Substitutions in a nanobody modeled against a DUF448 protein

The starting design was a nanobody that sat against a DUF448 domain-containing protein from Bacillota, using all three CDR loops. The structures were models, so every binding effect described here is a prediction rather than a measurement.

Target sequence: MKERKVPMRRCIGCMESKEKHCLIRIVNCDGSLKADPKGKANGRGTYVCADNIKCLEKAFKRKSFERNLNVAVSDENKAELLRQVKELSEMNER

Starting nanobody sequence: QVQLQESGGGLVAAGGSLRLSCAASGNDSDPFYMGWYRQAPGKERELVASINNFGATKYADSVKGRFTISRDNAKNTVYLAMASLKPEDTAVYYCAARPDYTPGRRGYYPSDYDYWGQGTQVTVSS

The predicted pose of the binder on its target:
Amino acid sequence: MKERKVPMRRCIGCMESKEKHCLIRIVNCDGSLKADPKGKANGRGTYVCADNIKCLEKAFKRKSFERNLNVAVSDENKAELLRQVKELSEMNER
Amino acid sequence: QVQLQESGGGLVAAGGSLRLSCAASGNDSDPFYMGWYRQAPGKERELVASINNFGATKYADSVKGRFTISRDNAKNTVYLAMASLKPEDTAVYYCAARPDYTPGRRGYYPSDYDYWGQGTQVTVSS
């Protein structure tokens, strides 16, 4: 049987391409950014690494979401998204 | 709808090992969170370990270093490898699942989960 390629996406923080399951999708939902970890939310989205909060922090610092998703990102939205992504990536203390 | 079926419980001597399995099925057989909870007689159901779709895990302090949760997404099955078992690990072990991510629900509490298995008894003799 032919091997199927695993879907790849680029993290908007570190700019590395990774298997989609290693990334958290971030969507613009009616003008607000939200985590979409199952990839099923409607809207335009980008990706950040699931295992490194620094990738999300880089994307905020460089205004990558504003540029790529054409959205204004409030400080409240940044704080909430940081909480969501940290929650998803830090269930384990390894 | 998710149906959860546990297996692998039983009687084991202290210091021994067991491996529990929980298979998820149904029309929502790829839950975002899966976890193991346990309940001893007269006690509340407590977290043992949980795992999300990204492989991030959480362990109760009482089992850290002895138990390992893992997940086989191709089989929709979560496992609990239990080593260095102690009499205080004796309980009914329940598999639990939450289909979708909800911010702030990290799988710490039984109320974070929508579906539960029937439970499997683990008994550790001294």
């Amino acid at each position: 049987m032919k091997e199927r390629k695993v879907p790849m996406r680029r993290c908007i923080g570190c700019m590395e391409s990774k298997e989609k399951h290693c990334l958290i999708r971030i969507v613009n939902c009616d003008g607000s950014l939200k985590a979409d970890p199952k990839g099923k939310a409607n809207g335009r989205g980008t990706y950040v690494c699931a295992d490194n909060i620094k990738c999300l922090e880089k994307a905020f610092k460089r205004k990558s979401f504003e540029r790529n998703l054409n959205v204004a990102v409030s400080d409240e939205n940044k704080a909430e998204l940081l909480r969501q992504v940290k929650e998803l990536s830090e269930m384990n203390e390894r | 709808q998710v149906q959860l079926q546990e297996s692998g419980g039983g009687l084991v001597a202290a210091g021994g090992s067991l491996r529990l399995s929980c298979a998820a099925s149904g029309n929502d057989s790829d839950p975002f969170y899966m976890g193991w909870y346990r309940q001893a007689p007269g006690k509340e159901r407590e977290l043992v370990a949980s795992i999300n779709n990204f492989g991030a895990t959480k362990y109760a302090d009482s089992v850290k270093g002895r138990f390992t949760i893992s997940r086989d997404n191709a089989k929709n099955t979560v496992y609990l490898a239990m080593a260095s078992l102690k009499p205080e690990d004796t309980a009914v072990y329940y598999c639990a699942a939450r289909p979708d991510y909800t911010p702030g629900r990290r799988g710490y509490y039984p109320s974070d989960y929508d579906y539960w298995g029937q439970g499997t008894q683990v008994t550790v003799s001294s």

Residues are numbered sequentially along each chain, not by an antibody scheme. In CDR1, Phe32 lay against target Pro37, Lys38 and Leu88, and Tyr33 against target Met91. In CDR2, Phe54 occupied a largely nonpolar target patch around Ile24, Pro37 and Ala50, while Asn52 hydrogen-bonded to the backbone of target Leu88. CDR3 reached the target helix bearing Gln84 and Glu87. Each new design was compared with the parent sequence, meaning the best one so far.

The first design combined Y33F, Y101H and Y108F, and it ranked worse. Binder Tyr101 had rested on target Pro37 and Leu88 and hydrogen-bonded to Glu87, a span that the shorter histidine may not cover. Tyr33 lost its hydroxyl, and Tyr108 had made no stable contact. The variant could not be placed reliably, leaving the cause uncertain.

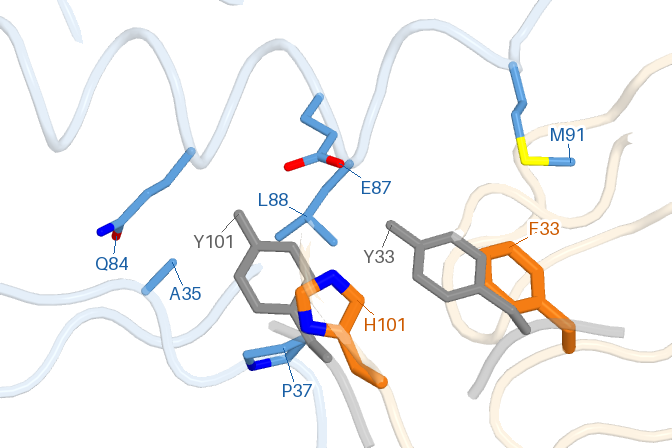
Y101H and Y33F near target Pro37, Glu87, Leu88 and Met91, with old side chains gray, new ones orange and target residues blue. The close-ups each come from a single predicted structure, whose polar contacts are dashed; the discussion ignores those that don't recur across predictions.

P99A, D100E and Y101H together underperformed in silico, again without a dependable pose. Binder Pro99 had bonded to target Lys38 through its backbone, which alanine could also do, and glutamate kept the charge of Asp100. Y101H, shared with the previous design, was the likelier liability.

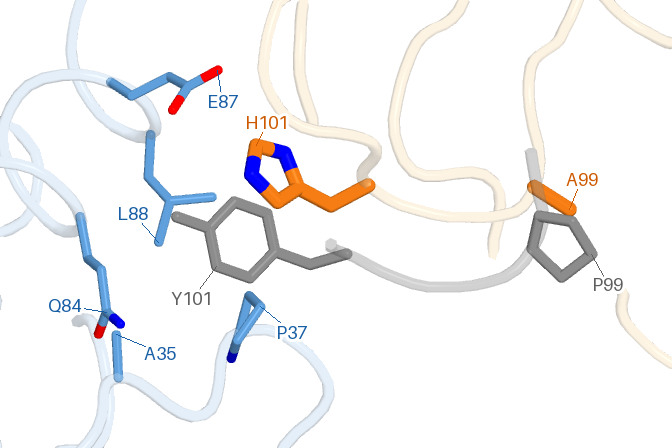
Y101H and P99A with target Pro37, Gln84, Glu87 and Leu88.

A design carrying Y33R, Y59F and G104T ranked far worse, and its placement was unresolved. Arginine put a charge where the binder's Tyr33 ring had met nonpolar target Met91. Threonine added a branched side chain at Gly104, whose backbone had bonded to target Glu87. Either seemed more disruptive than altering Tyr59, which only grazed target Asn92.

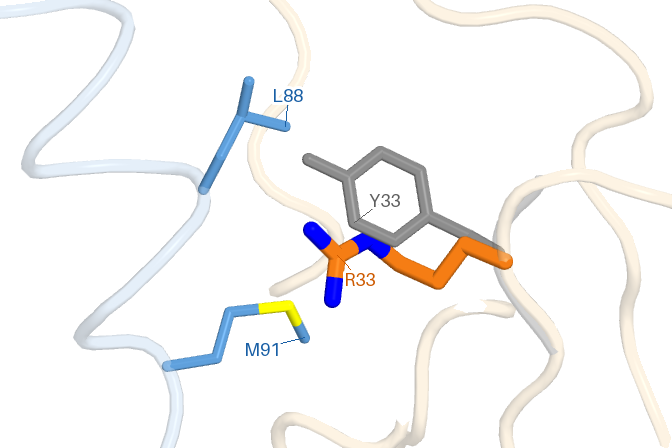
Y33R overlaid on the parent's pose, beside target Leu88 and Met91.

F32Y, N52W and R106Y were expected to reduce affinity sharply. Tryptophan could hardly reproduce the bond from the small binder Asn52 to the target Leu88 backbone. The other substitutions added a hydroxyl near target Pro37 and removed a positive charge beside target Glu87. No trustworthy pose emerged to separate these effects.

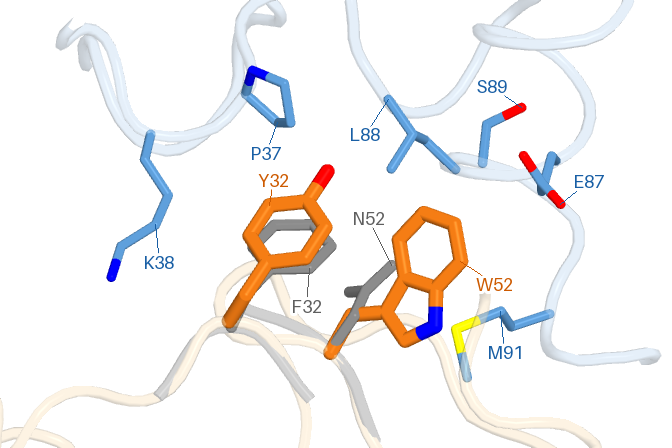
F32Y and N52W overlaid on the parent's pose, near target Pro37, Lys38, Leu88 and Met91.

With T57A, P99T and P110E, the ranking was essentially unchanged, and the parent sequence was retained. Binder Ala57 kept the backbone bond to target Asn92 but gave up threonine's other contacts with it. Thr99 still bonded to target Lys38 through its backbone, and position 110 stayed clear of the target. Both backbone bonds thus survived new side chains, although binder Tyr101 lost its bond to Glu87.

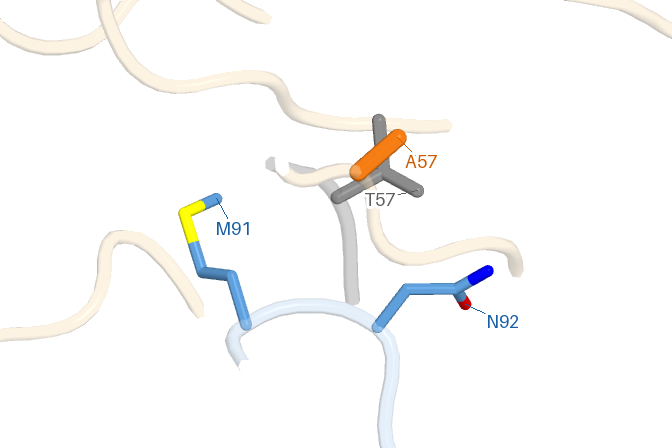
T57A beside target Met91 and Asn92.

The combination of Y33V, F54Y and T102N underperformed by a wide margin and gave no reliable model of the complex. Valine offered target Met91 less surface than tyrosine had, while F54Y pushed a hydroxyl toward the patch around target Leu23, Ile24 and Ala50, where it may have lacked room or a partner. Binder Thr102 had no consistent contact to lose.

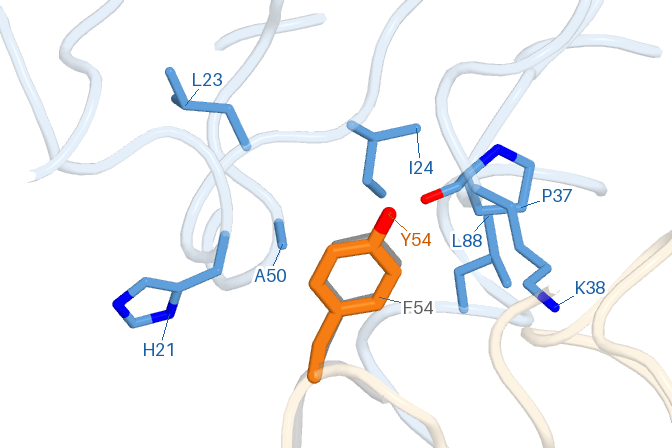
F54Y overlaid on the parent's pose, among target His21, Leu23, Ile24, Pro37 and Ala50.

F32M, N53K and Y108F were expected to enhance affinity greatly, and this design became the parent sequence. Binder Met32 kept the contacts with target Pro37 and Leu88, while Lys53 lay along target Lys38, which asparagine had only brushed. Phe108 now met target Met91, Asn92 and Glu93, and binder Arg106 gained bonds to the backbones of the latter two. Removing the hydroxyl may have helped the ring settle against methionine, but no substitution was isolated, and Y108F had also appeared in the lower-ranked first design.

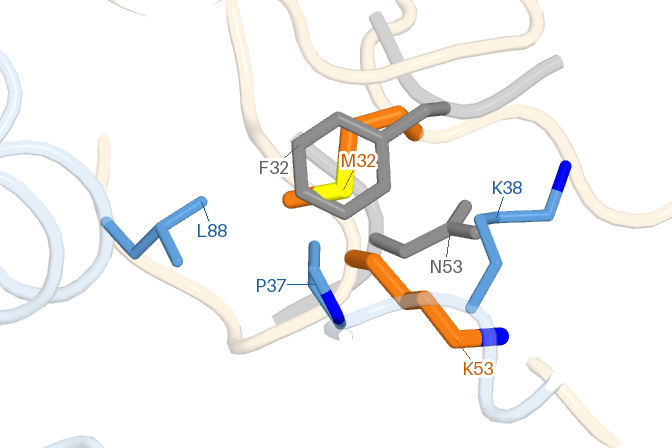
F32M and N53K with target Pro37, Lys38 and Leu88.

Introducing S50F, F54H and F108I gave a design that ranked far worse and had no well-defined pose. Histidine made the binder's ring at 54 more polar against target Ile24, Pro37, Ala50 and Leu88. Near target Met91, isoleucine removed the newly engaged ring at 108, and phenylalanine may have been too bulky at binder position 50.

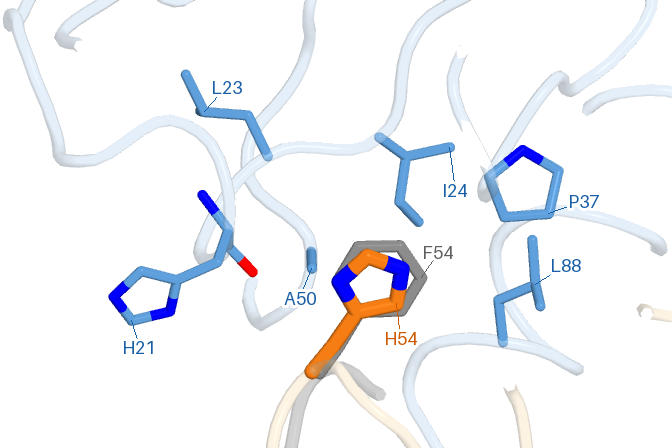
F54H overlaid on the parent's pose, near target Ile24, Pro37, Ala50 and Leu88.

S50V, P99A and D100E outperformed the parent sequence in silico and were carried forward. Binder Val50 made a nonpolar contact with target Met91, which serine had scarcely reached. Ala99 preserved the backbone bond to target Lys38, and Glu100 kept the salt bridge that Asp100 had by then formed with it. Elsewhere, binder Met32 traded Leu88 for Lys38, Pro103 regained Gln84, and contacts with target Glu90 and Glu93 loosened. Valine was a plausible source of the gain, though unproven. The result also supported suspicion of Y101H, the earlier companion of P99A and D100E.

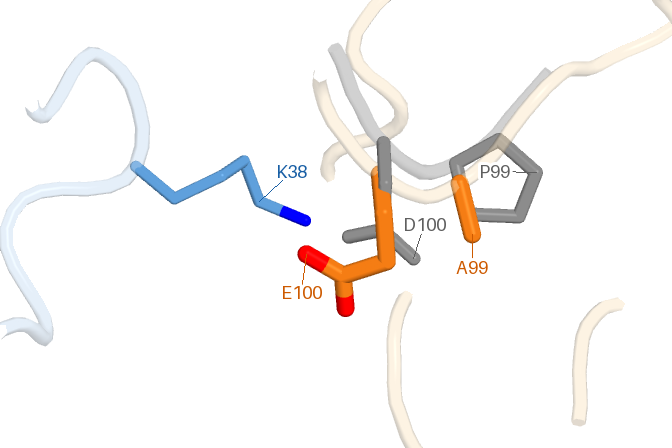
D100E and P99A beside target Lys38.

A56V, T57M and K58R ranked worse. Binder Val56 extended its contacts from target Met91 to Ser89 and Glu90, and Arg58 gained closer contact with Met91 and a salt bridge to Glu93. Met57 remained as marginal as threonine had become. These added contacts did not explain the decline.

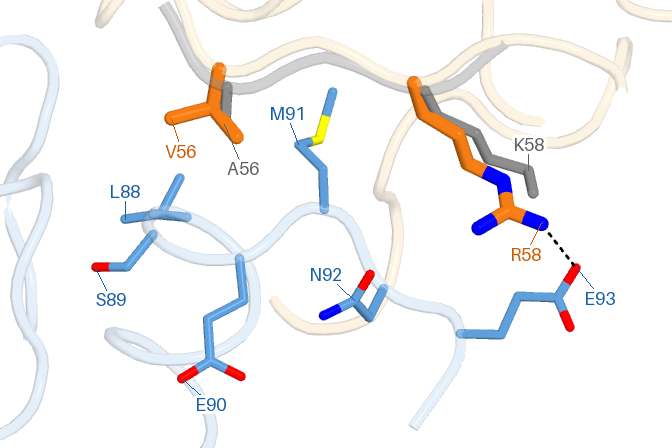
A56V and K58R along target Ser89, Glu90, Met91 and Glu93.

For Y101S, T102N and G104R, predicted affinity fell steeply and the binding position became uncertain. Serine removed the binder ring that now spanned target Pro37, Gln84, Glu87 and Leu88, while Thr102 had been peripheral. Arginine might have complemented target Glu87 in charge, but the close backbone approach of Gly104 may have left it no room.

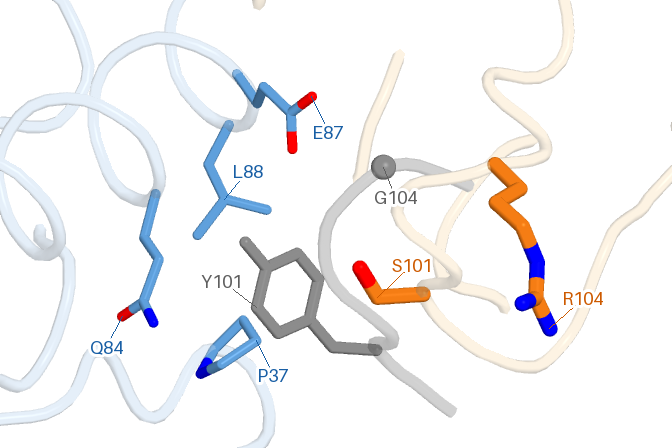
Y101S and G104R with target Pro37, Gln84, Glu87 and Leu88.

The design with V50S, T57A and F108E also ranked far worse. Binder Ser50 hardly reached target Met91 and Glu108 made no lasting contact, so the methionine lost nonpolar cover from both positions. Ala57 formed backbone bonds with target Asn92, but the binder's Glu100 salt bridge disappeared and Tyr101 drew back from Gln84 and Glu87. Covering Met91 appeared to matter more than bonding to Asn92.

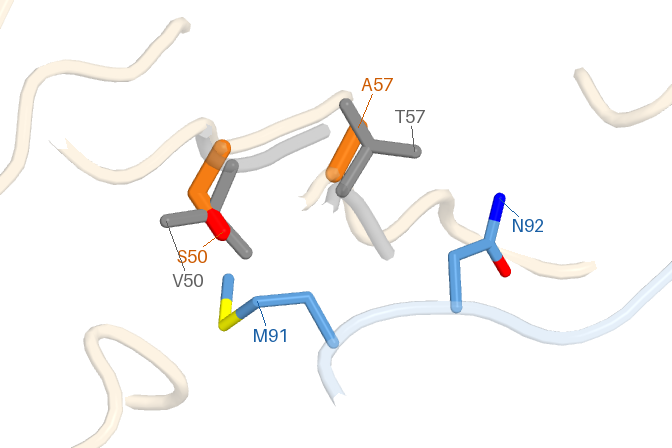
T57A and V50S near target Met91 and Asn92.

T57M, E100A and P103N underperformed badly in silico, with no credible placement. Alanine removed the binder's charge at 100 opposite target Lys38, and asparagine replaced the rigid Pro103 that had leaned on target Gln84. Either could have unsettled CDR3, whereas Thr57 had little contact to lose.

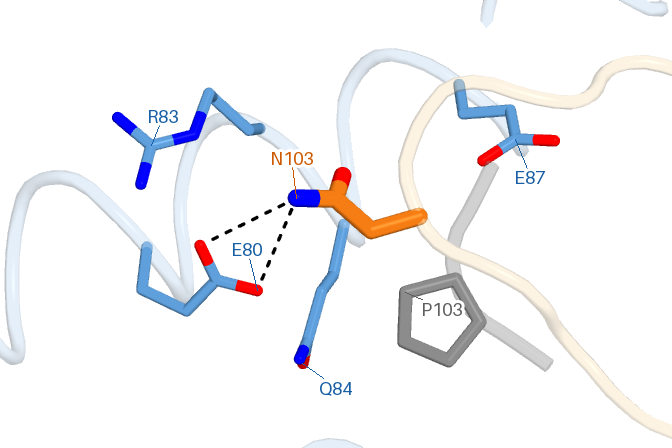
P103N beside target Glu80, Arg83, Gln84 and Glu87.

A large drop in affinity was likewise expected for T57F, P103R and G104M. Besides enlarging the marginal binder position 57, they replaced a compact proline and glycine facing target Gln84 and Glu87 with long side chains. That probably disturbed the loop's shape, although the pose was too uncertain to confirm it.

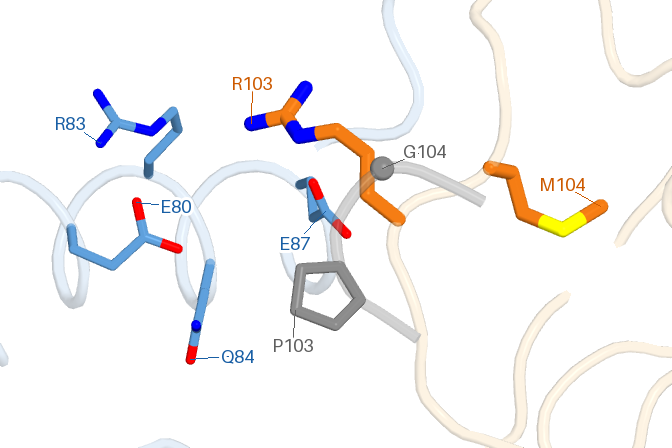
P103R and G104M overlaid on the parent's pose, near target Arg83, Gln84 and Glu87.

K53Y, F54T and A56S ranked far worse. Binder Tyr53 contacted target Pro37 instead of Lys38. Thr54 still reached target Ala50 and bonded to the Leu88 backbone, but gave up phenylalanine's packing with Ile24, Pro37 and Leu88. Ser56 added bonds to the target backbone at Ser89 and Met91, while binder Tyr33 lost Met91. The new hydrogen bonds apparently could not replace the lost nonpolar contact.

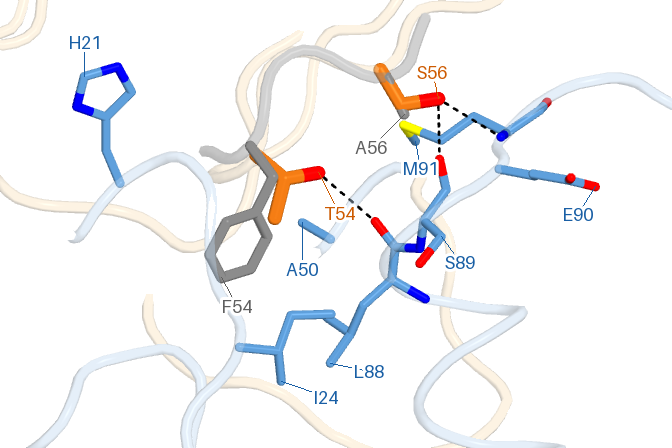
F54T and A56S with target Ile24, Ala50, Leu88, Ser89 and Met91.

Combining T57V, Y101G and F108R was expected to reduce affinity strongly, and no convincing complex resulted. Glycine removed the binder's Tyr101 side chain from target Pro37 and the Glu87 helix, while arginine put a charge against target Met91. Both losses seemed more serious than the change at Thr57.

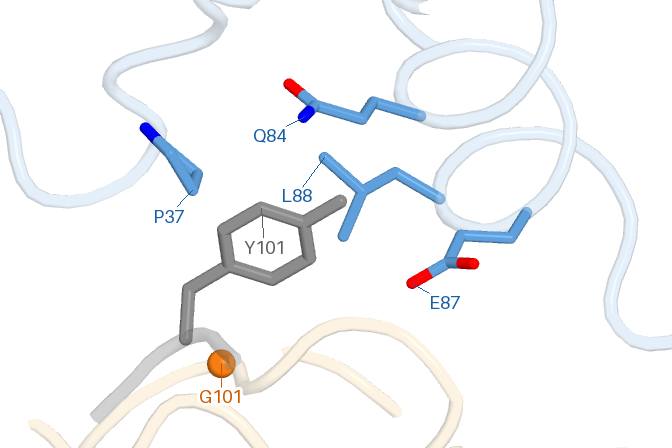
Y101G overlaid on the parent's pose, near target Pro37, Gln84, Glu87 and Leu88.

F54W, Y101W and G104D fell far below the parent sequence in the ranking, without a settled pose. The tryptophans stayed aromatic but may have overfilled the spaces on either side of target Pro37, and Trp101 lacked tyrosine's hydroxyl for bonding to Glu87. Aspartate at binder position 104 also brought a like charge toward that target glutamate.

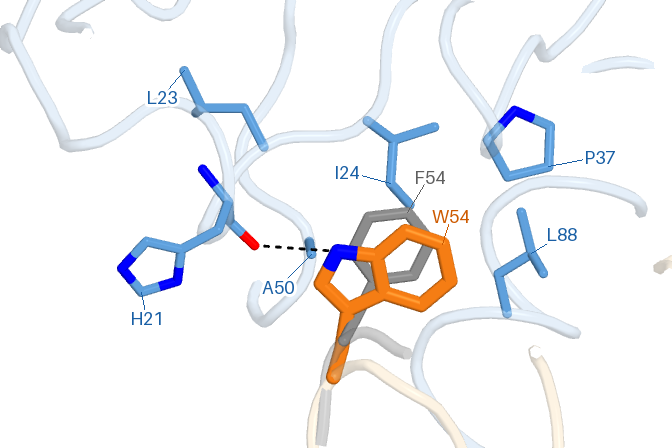
F54W among target His21, Ile24, Pro37, Ala50 and Leu88.

The best design overall carried F32M, S50V, N53K, P99A, D100E and Y108F. It ranked far better than the start, and its interface was modeled with confidence.

Final nanobody sequence: QVQLQESGGGLVAAGGSLRLSCAASGNDSDPMYMGWYRQAPGKERELVAVINKFGATKYADSVKGRFTISRDNAKNTVYLAMASLKPEDTAVYYCAARAEYTPGRRGFYPSDYDYWGQGTQVTVSS

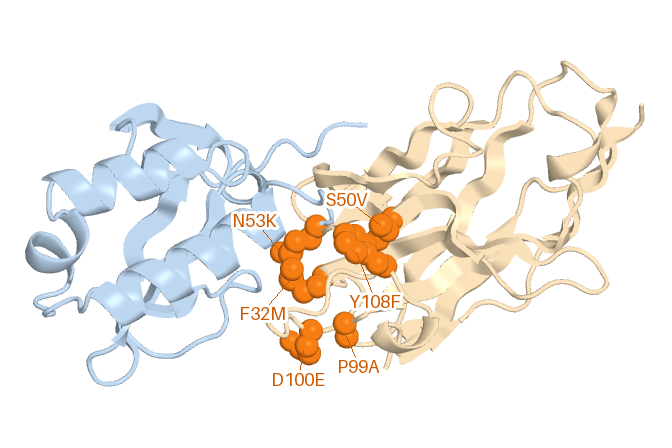
The final complex, with the target pale blue, the binder pale orange and side chains that differ from the start as orange spheres.

The predictions favored nonpolar cover for target Met91, supplied by binder Tyr33, Val50, Ala56 and Phe108. They favored phenylalanine at binder position 54 against target Ile24, Pro37, Ala50 and Leu88, with methionine at 32 also meeting Pro37 and a small Asn52 bonding to the Leu88 backbone. Along the target's Gln84 and Glu87 helix, they favored Tyr101 for its ring and hydroxyl, followed by compact Pro103 and Gly104. Target Lys38 was best served by acidic partners, binder Asp28 and Glu100, together with backbone bonds from positions 30 and 99 and contact from Lys53.

Every design that replaced binder Tyr33, Phe54, Tyr101 or Gly104 ranked lower, although substitutions always came in groups and individual roles remain inferences. The models argued against charges at binder positions 33 and 108, resized or more polar residues at 54, any side chain at 104, and trading nonpolar contact for extra hydrogen bonds.